Minibinder variants against aspartate 1-decarboxylase

The target is aspartate 1-decarboxylase, with this sequence: MHLNMLKSKIHRATVVQADLNYVGSITIDRNLMDKANILEYEKVEIANINNGARFETYVIAGEAGSGIICLNGAAARCAQAGDKVIIMCYCSLTPEEASEHRPKVVFVNDDNSISNVTEYEKHGTIG

The starting minibinder has this sequence: GESPEEVQARVRREYTAVYSQLSRAEQVKMLFALRNEAVLAVLAKGEEAERLFQEFLRKLAELMQ

In silico complex, binder last:
Amino acid sequence: MHLNMLKSKIHRATVVQADLNYVGSITIDRNLMDKANILEYEKVEIANINNGARFETYVIAGEAGSGIICLNGAAARCAQAGDKVIIMCYCSLTPEEASEHRPKVVFVNDDNSISNVTEYEKHGTIG
Amino acid sequence: GESPEEVQARVRREYTAVYSQLSRAEQVKMLFALRNEAVLAVLAKGEEAERLFQEFLRKLAELMQ
């Protein structure tokens, strides 16, 4: 039996652009991807704090250090520049692996620079 | 006139149009040099958003010379 477990998230990132003219994806600064253990083309779930939208897409690597968070294609209909999003990545774990698992949480500043990286263990953490 | 939220929405649309007209190389250059200015403009409301966006455009024009 395999469980679908939160691997990591990037918490309250600022959408820099929503671009309908590209194939649907989310472009994420490679530094954020690296800290969140997200590889190019991995599936992510996005929660838009500003409008309540929740959708899935895949990741394209953006220039490291640029702070880019850009929603492309159909995903761009779910956000606009300035919106805050939670980007969640999942993994498939056995119950045994899950018992030792600690998801990684990347907290960012408004400009998408990294504020803190932690293991997510406690209810009520405000990010 | 416009409410502070209506100004914010307009500034965000205008920023999106400006960003979309930049080449990929120019977008990367802008993000490295002006990311803070862009973020401040799209997060602000009302007259603050307008002022910050005009300053961003001025700096962008200088950057792209």

All structures and binding effects described here are computed rather than measured.

If Val42Leu is introduced into the starting binder, the first baseline, binding is predicted to improve greatly. Position 42 lies on the binder's second helix, where valine and leucine both rest against the target's Ala81 and Gly82. These small residues leave room for a side chain to approach the backbone, and the longer leucine plausibly fills it better. The gain comes even though binder Arg12 loses its contacts with target Gln80 and Ala81. This variant becomes the baseline.

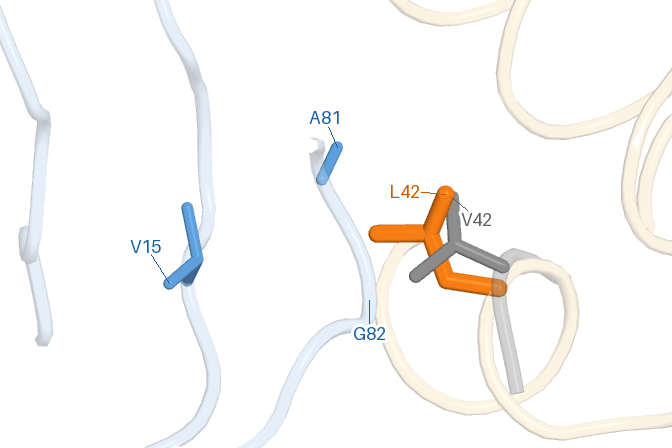
Val42Leu beside target Val15, Ala81 and Gly82, with the old side chain in gray, the new one in orange and the target's residues in blue. Each close-up shows one of several predicted models, with close polar atoms joined by dashes; a bond that most other predictions lack is treated as absent in the text.

As a variant of the baseline, Phe32Asn is predicted to be a much weaker binder. Phe32, on the binder's second helix, lies against a target loop at Glu63, Gly65 and Ser66. Asparagine only grazes the last two and no longer reaches Glu63. The short polar side chain seems to give up the ring's contact surface without supplying anything in return.

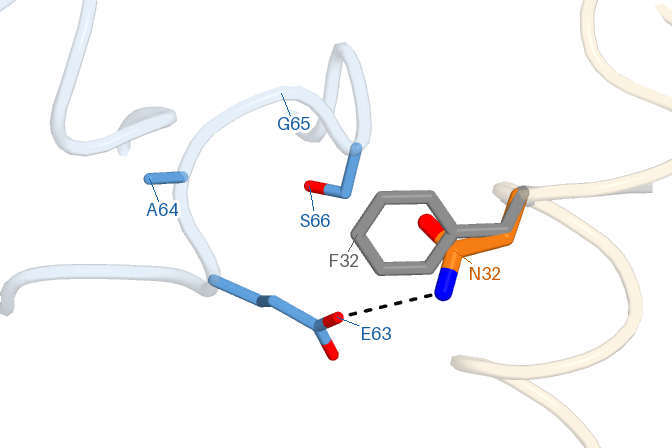
Phe32Asn beside target Glu63, Ala64, Gly65 and Ser66.

Carrying Thr16Phe, the binder is expected to bind far worse than the baseline. Thr16, on the binder's first helix, makes a hydrogen bond from its backbone to target Gln17. Phenylalanine could in principle keep a backbone bond, so the trouble may be the bulk of its ring. The variant cannot be placed reliably on the target, which leaves crowding as an inference.

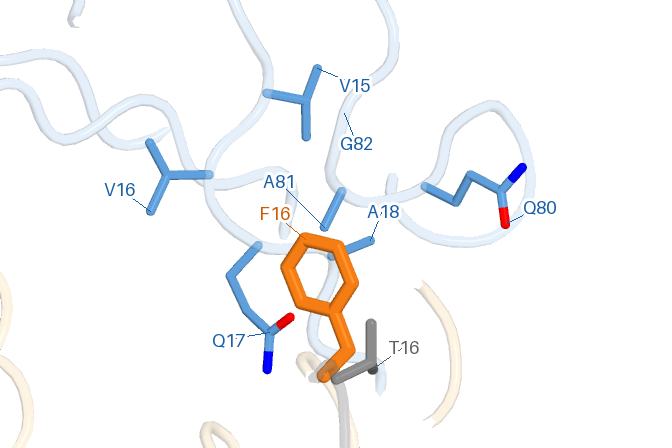
Thr16Phe laid onto the baseline's pose, near target Val16, Gln17 and Ala81.

Introducing Leu43Ala lowers the binder's predicted affinity. Leu43, on the binder's second helix, touches target Asp110, whereas alanine keeps no lasting contact with the target. Even a charged residue offers some carbon surface to lean against, and a lone methyl group is probably too short to reach it. The baseline keeps its leucine.

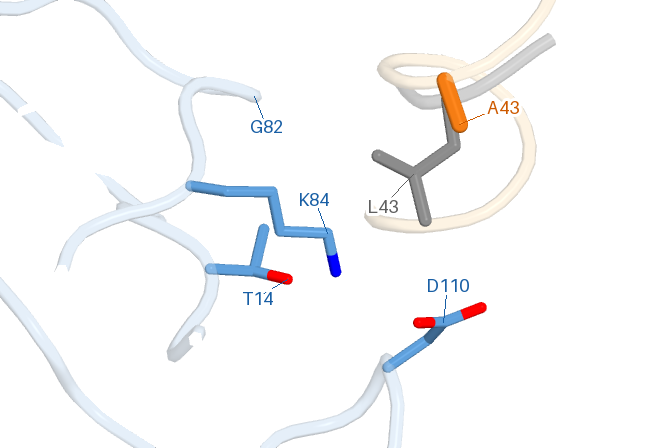
Leu43Ala with target Thr14, Gly82, Lys84 and Asp110.

Introduced into the baseline, Arg24Trp is a large setback for modelled binding. Arg24, early in the binder's second helix, lies against target Tyr22. With tryptophan the binding arrangement becomes uncertain. An aromatic neighbour does not guarantee a good site for another ring, and the rigid indole may not fit where the flexible arginine does.

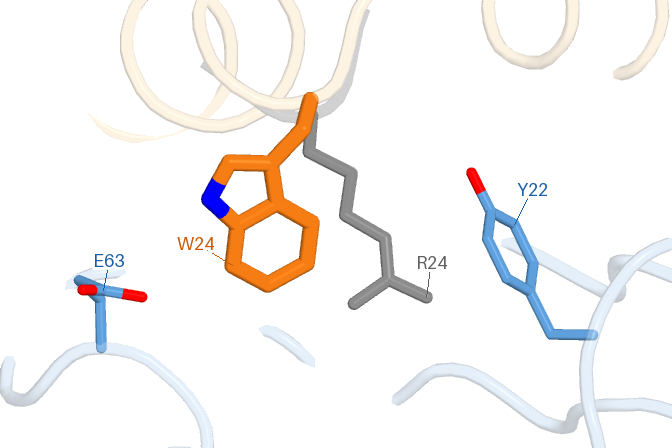
Arg24Trp laid onto the baseline's pose, with target Tyr22 and Glu63.

If Tyr15His is introduced, binding is predicted to weaken sharply. Tyr15, on the binder's first helix, hydrogen-bonds to the backbone of target Val16 and sits against target Ala81, linking two stretches of the target chain. The histidine variant yields no dependable model of the complex. Its shorter ring probably cannot provide both the polar reach and the packing of tyrosine.

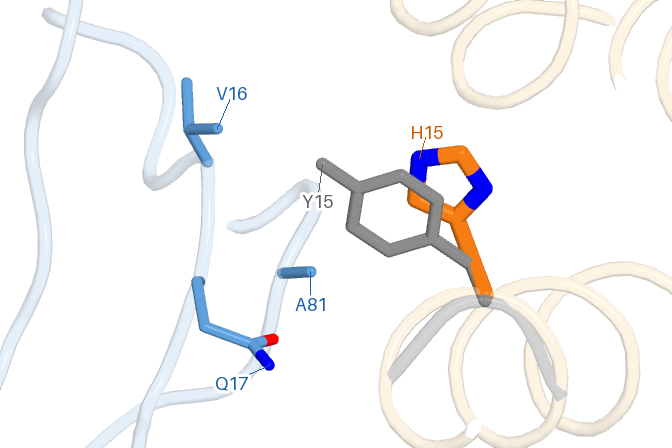
Tyr15His laid onto the baseline's pose, with target Val16, Gln17 and Ala81.

As a variant of the baseline, Val39Asn + Leu43His is computed to be a far weaker binder. On the binder's second helix, Val39 contacts target Asp110 and Asp111, and Leu43 contacts the same Asp110. With both made polar, the binder has no well-defined placement. Lost nonpolar packing is a reasonable explanation, but the cost cannot be divided between the two mutations.

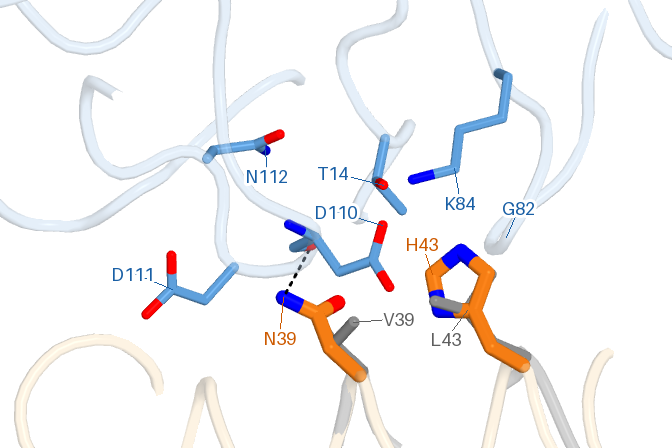
Val39Asn + Leu43His with target Thr14, Lys84, Asp110 and Asp111.

Carrying Thr16Phe + Val28Arg, the binder is predicted to bind much worse than the baseline. Before the change, the backbone of binder Thr16 bonds to target Gln17, and Val28 on the binder's second helix touches target Glu63. An arginine might pair with that glutamate, but the modelled complex is too uncertain to show it. Because Thr16Phe alone is already very costly, this variant says little about Val28Arg.

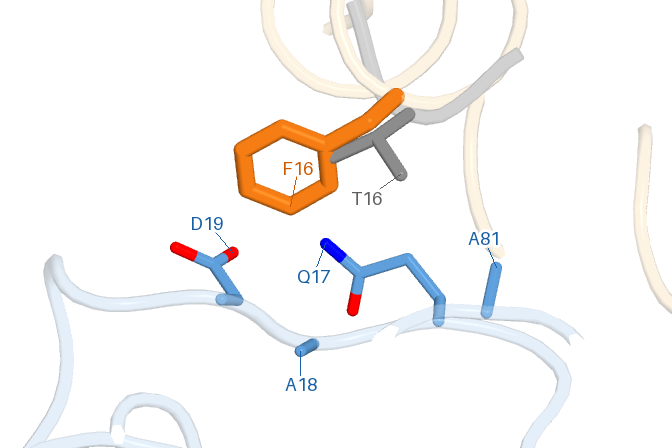
Thr16Phe with target Gln17, Ala18, Asp19 and Ala81.

Introducing Arg35Leu greatly reduces the computed affinity. From the binder's second helix, Arg35 hydrogen-bonds to the backbone of target Gly65, Ser66 and Asp111. It also lies along target Ser66, Gly67 and Asp111 and forms a salt bridge with that aspartate. The leucine variant finds no clear position on the target, probably because a hydrocarbon side chain offers neither a hydrogen-bond donor nor a charge to this polar site between two loops.

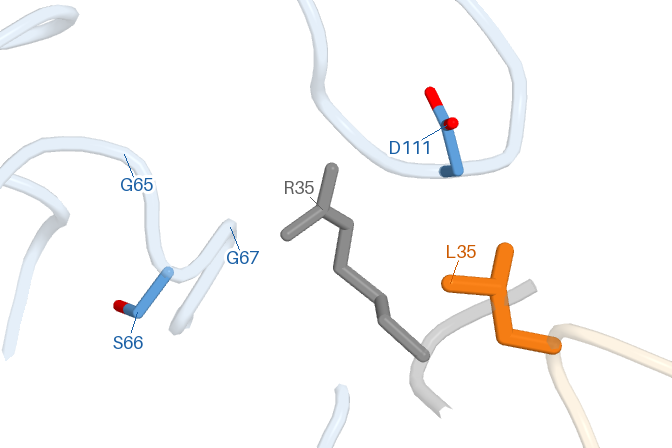
Arg35Leu laid onto the baseline's pose, with target Gly65, Ser66, Gly67 and Asp111.

Introduced into this binder, Arg12Tyr is a major setback for predicted binding. Arg12, on the binder's first helix, touches target Gly82, hydrogen-bonds to its backbone and forms a salt bridge with target Asp83. No trustworthy arrangement emerges for tyrosine. It removes a positive charge near an acidic residue and adds a stiff ring close to the target backbone, and either could contribute.

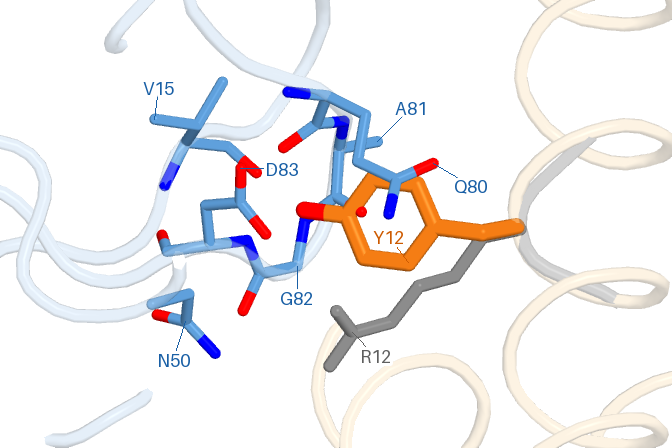
Arg12Tyr laid onto the baseline's pose, near target Gln80, Ala81, Gly82 and Asp83.

If Phe32Tyr + Leu43Lys is introduced, binding is expected to weaken greatly. In the baseline, binder Phe32 covers target Glu63, Gly65 and Ser66, while binder Leu43 meets target Asp110. An added hydroxyl looks mild, and a lysine near an aspartate looks complementary, yet the variant cannot be positioned with confidence. The contacts do not explain the loss or show which mutation causes it.

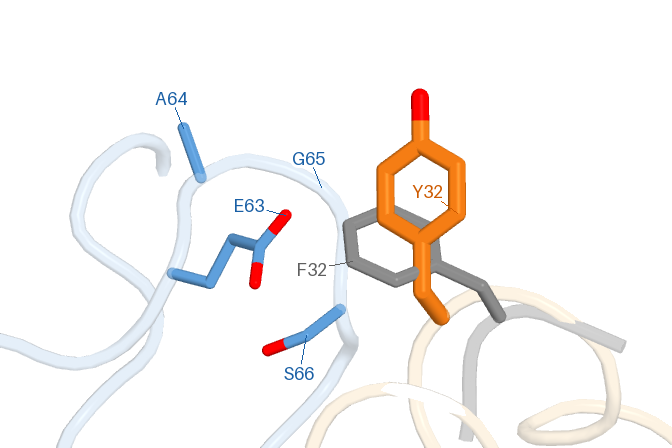
Phe32Tyr with target Glu63, Ala64, Gly65 and Ser66.

As a variant of the baseline, Val39Arg is predicted to be a much weaker binder. Binder Val39 sits against target Asp110 and Asp111, and with arginine in its place the geometry of the complex is unresolved. Two nearby acids are therefore not enough to make a positive charge useful here. The position probably needs a compact nonpolar side chain that fits close to the target.

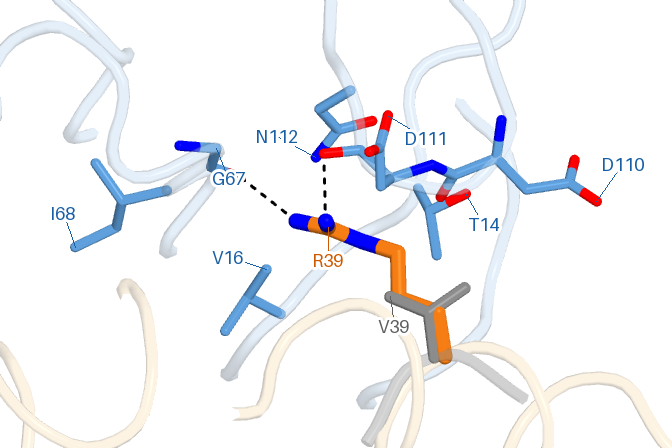
Val39Arg with target Thr14, Val16, Asp110 and Asp111.

Carrying Phe32Arg + Leu40Ala, the binder is predicted to bind better than the baseline. Binder Arg32 gives up the ring's packing against target Gly65 and Ser66, but stays against target Glu63 and adds a salt bridge to it. Binder position 40, also on the second helix, has no persistent target contact as either leucine or alanine. Elsewhere, binder Leu31 gains contact with target Val16. The new charge pair is a plausible contributor, although neither mutation is tested alone. Both are carried into the new baseline.

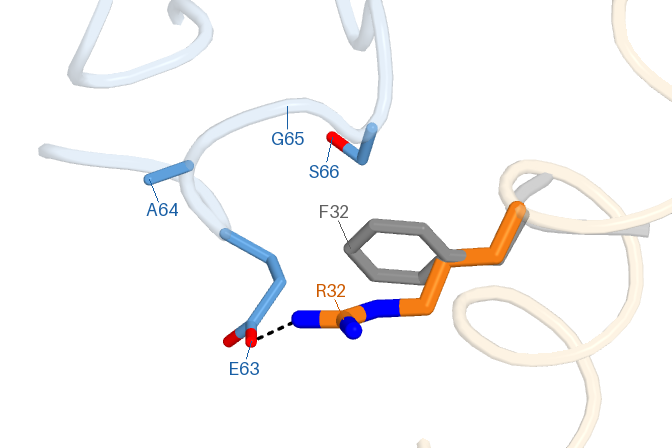
Phe32Arg with target Glu63, Ala64, Gly65 and Ser66.

Introducing Asn36Lys raises the binder's predicted affinity. Asn36, on the binder's second helix, already touches target Asp111. Lysine keeps that contact and adds a salt bridge, so the aspartate now pairs with both Arg35 and Lys36 of the binder. The benefit likely comes from adding a complementary charge without sacrificing packing. This mutation joins the baseline.

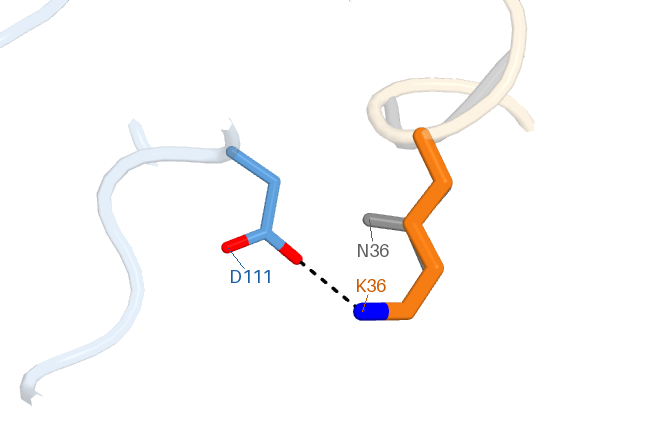
Asn36Lys beside target Asp111.

Introduced into this baseline, Arg35Lys is roughly neutral for modelled binding. Binder Arg35 bonds to the backbone of target Gly65, Ser66 and Asp111 and forms a salt bridge with the last. Lysine retains only the bond to target Gly65 and packing against target Asp111, so the contacts alone would suggest a loss. Set beside Arg35Leu, the result implies that a long, positive hydrogen-bond donor matters more than the full network. The baseline keeps arginine.

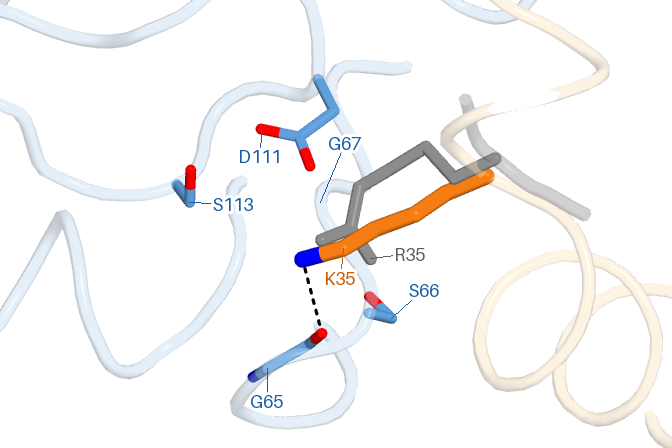
Arg35Lys with target Gly65, Ser66, Gly67, Asp111 and Ser113.

If Tyr15Asn + Ser20Gln is introduced, predicted binding falls steeply. Both positions are on the binder's first helix, where Tyr15 bonds to the backbone of target Val16 and touches target Ala81, and Ser20 bonds to target Gln17. The two amides can also form hydrogen bonds, but at different distances, and the variant has no reliable placement. Losing tyrosine could be enough, as Tyr15His suggests, so the effect of Ser20Gln remains unknown.

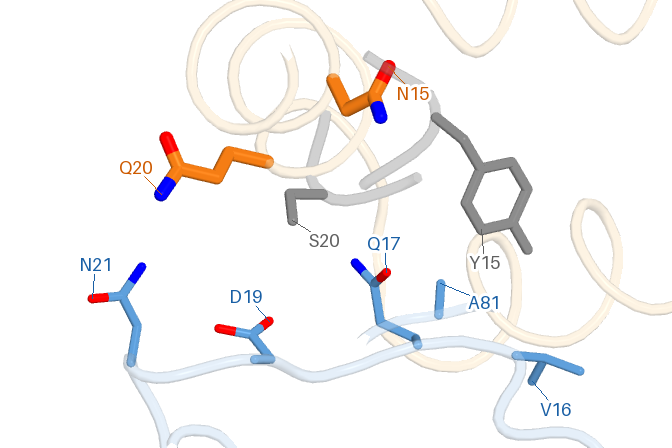
Tyr15Asn + Ser20Gln laid onto the baseline's pose, near target Val16, Gln17 and Ala81.

As a variant of the baseline, Val39Ile is expected to be about equally effective as a binder. Binder Val39 now contacts target Thr14, Asp110 and Asp111, and isoleucine keeps these while also reaching target Val16. At the same time, binder Arg35 loses its packing against target Asp111, and binder Lys36 loses its salt bridge. The extra carbon may gain about as much as it costs its neighbours. Valine stays in the baseline.

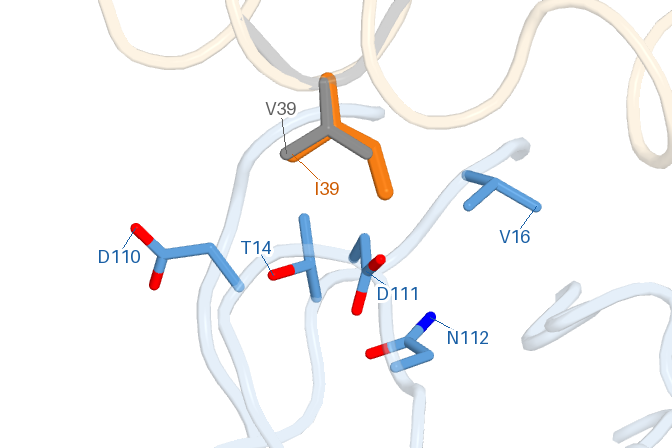
Val39Ile with target Thr14, Val16, Asp110 and Asp111.

Carrying Arg12Gly, the binder is predicted to bind worse than the baseline. Here binder Arg12 hydrogen-bonds to the backbone of target Ala81 and Gly82 and pairs with target Asp83, while glycine makes no stable contact. Binder Thr16 gains packing and a hydrogen bond with target Gln17, which apparently do not make up the difference. Glycine also tends to destabilize helices, and that could add to the cost.

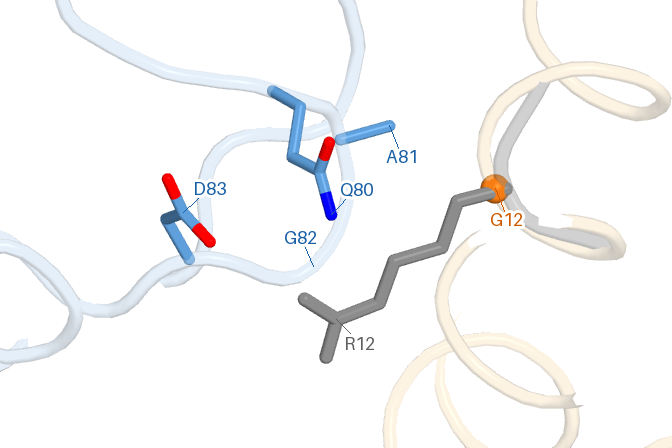
Arg12Gly with target Gln80, Ala81, Gly82 and Asp83.

Introducing Arg12Lys leaves the computed affinity about unchanged. Lysine only brushes target Gln80 and Ala81, without arginine's backbone hydrogen bonds or its salt bridge to target Asp83, so direct contacts do not account for the tolerance. Given the losses with tyrosine and glycine, a flexible, helix-friendly positive residue near that aspartate may be sufficient. The baseline retains arginine.

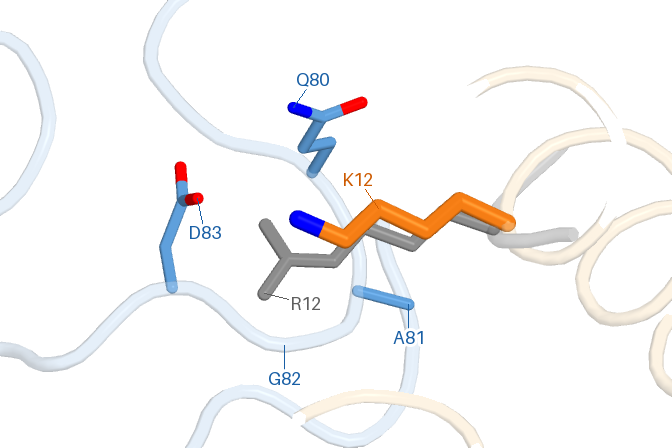
Arg12Lys with target Gln80, Ala81, Gly82 and Asp83.

The best design overall carries Phe32Arg + Asn36Lys + Leu40Ala + Val42Leu. It is predicted to bind far better than the starting binder, and its interface is modelled with confidence. Its sequence is: GESPEEVQARVRREYTAVYSQLSRAEQVKMLRALRKEAVAALLAKGEEAERLFQEFLRKLAELMQ

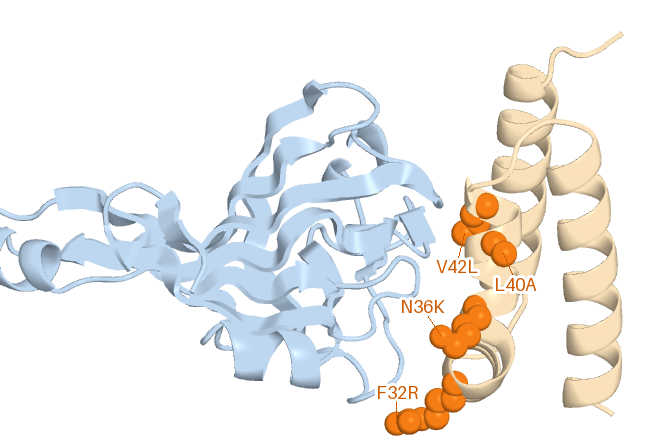
The whole final complex, with the target in pale blue, the binder in pale orange and the side chains that differ from the start as orange spheres.

For this target, the predictions favor a binder that combines closely fitted nonpolar side chains with long, positive ones reaching toward acidic residues and exposed backbone. On the binder's first helix, they favor tyrosine at 15, spanning target Val16 and Ala81, and arginine or lysine at 12, near target Asp83. Binder Thr16, Tyr19 and Ser20 gather around target Gln17, although Tyr19 is never varied and Ser20 changes only in a pair.

On the binder's second helix, the predictions favor arginine or lysine at 35 and lysine at 36, both beside target Asp111. Arginine at 32 pairs with target Glu63 and, in the final model, bonds to the backbone of target Ala64, but its benefit is seen only together with alanine at 40. The preferred nonpolar residues are valine or isoleucine at 39, leucine at 42 against target Ala81 and Gly82, and leucine at 43 against target Lys84 and Asp110. Binder Val28 and Leu31 supply further packing, with no variant isolating their contribution.

The changes to avoid, according to the predictions, are the bulky rings tried at binder positions 12, 16 and 24, glycine at 12, histidine at 15, asparagine at 32, leucine at 35 and alanine at 43. Arginine at 39 also fares badly, as do the paired mutations that make 39 or 43 polar. A nearby acid on the target is thus a poor guide by itself: added positive charge is favored where the side chain can reach the acid while still packing against it.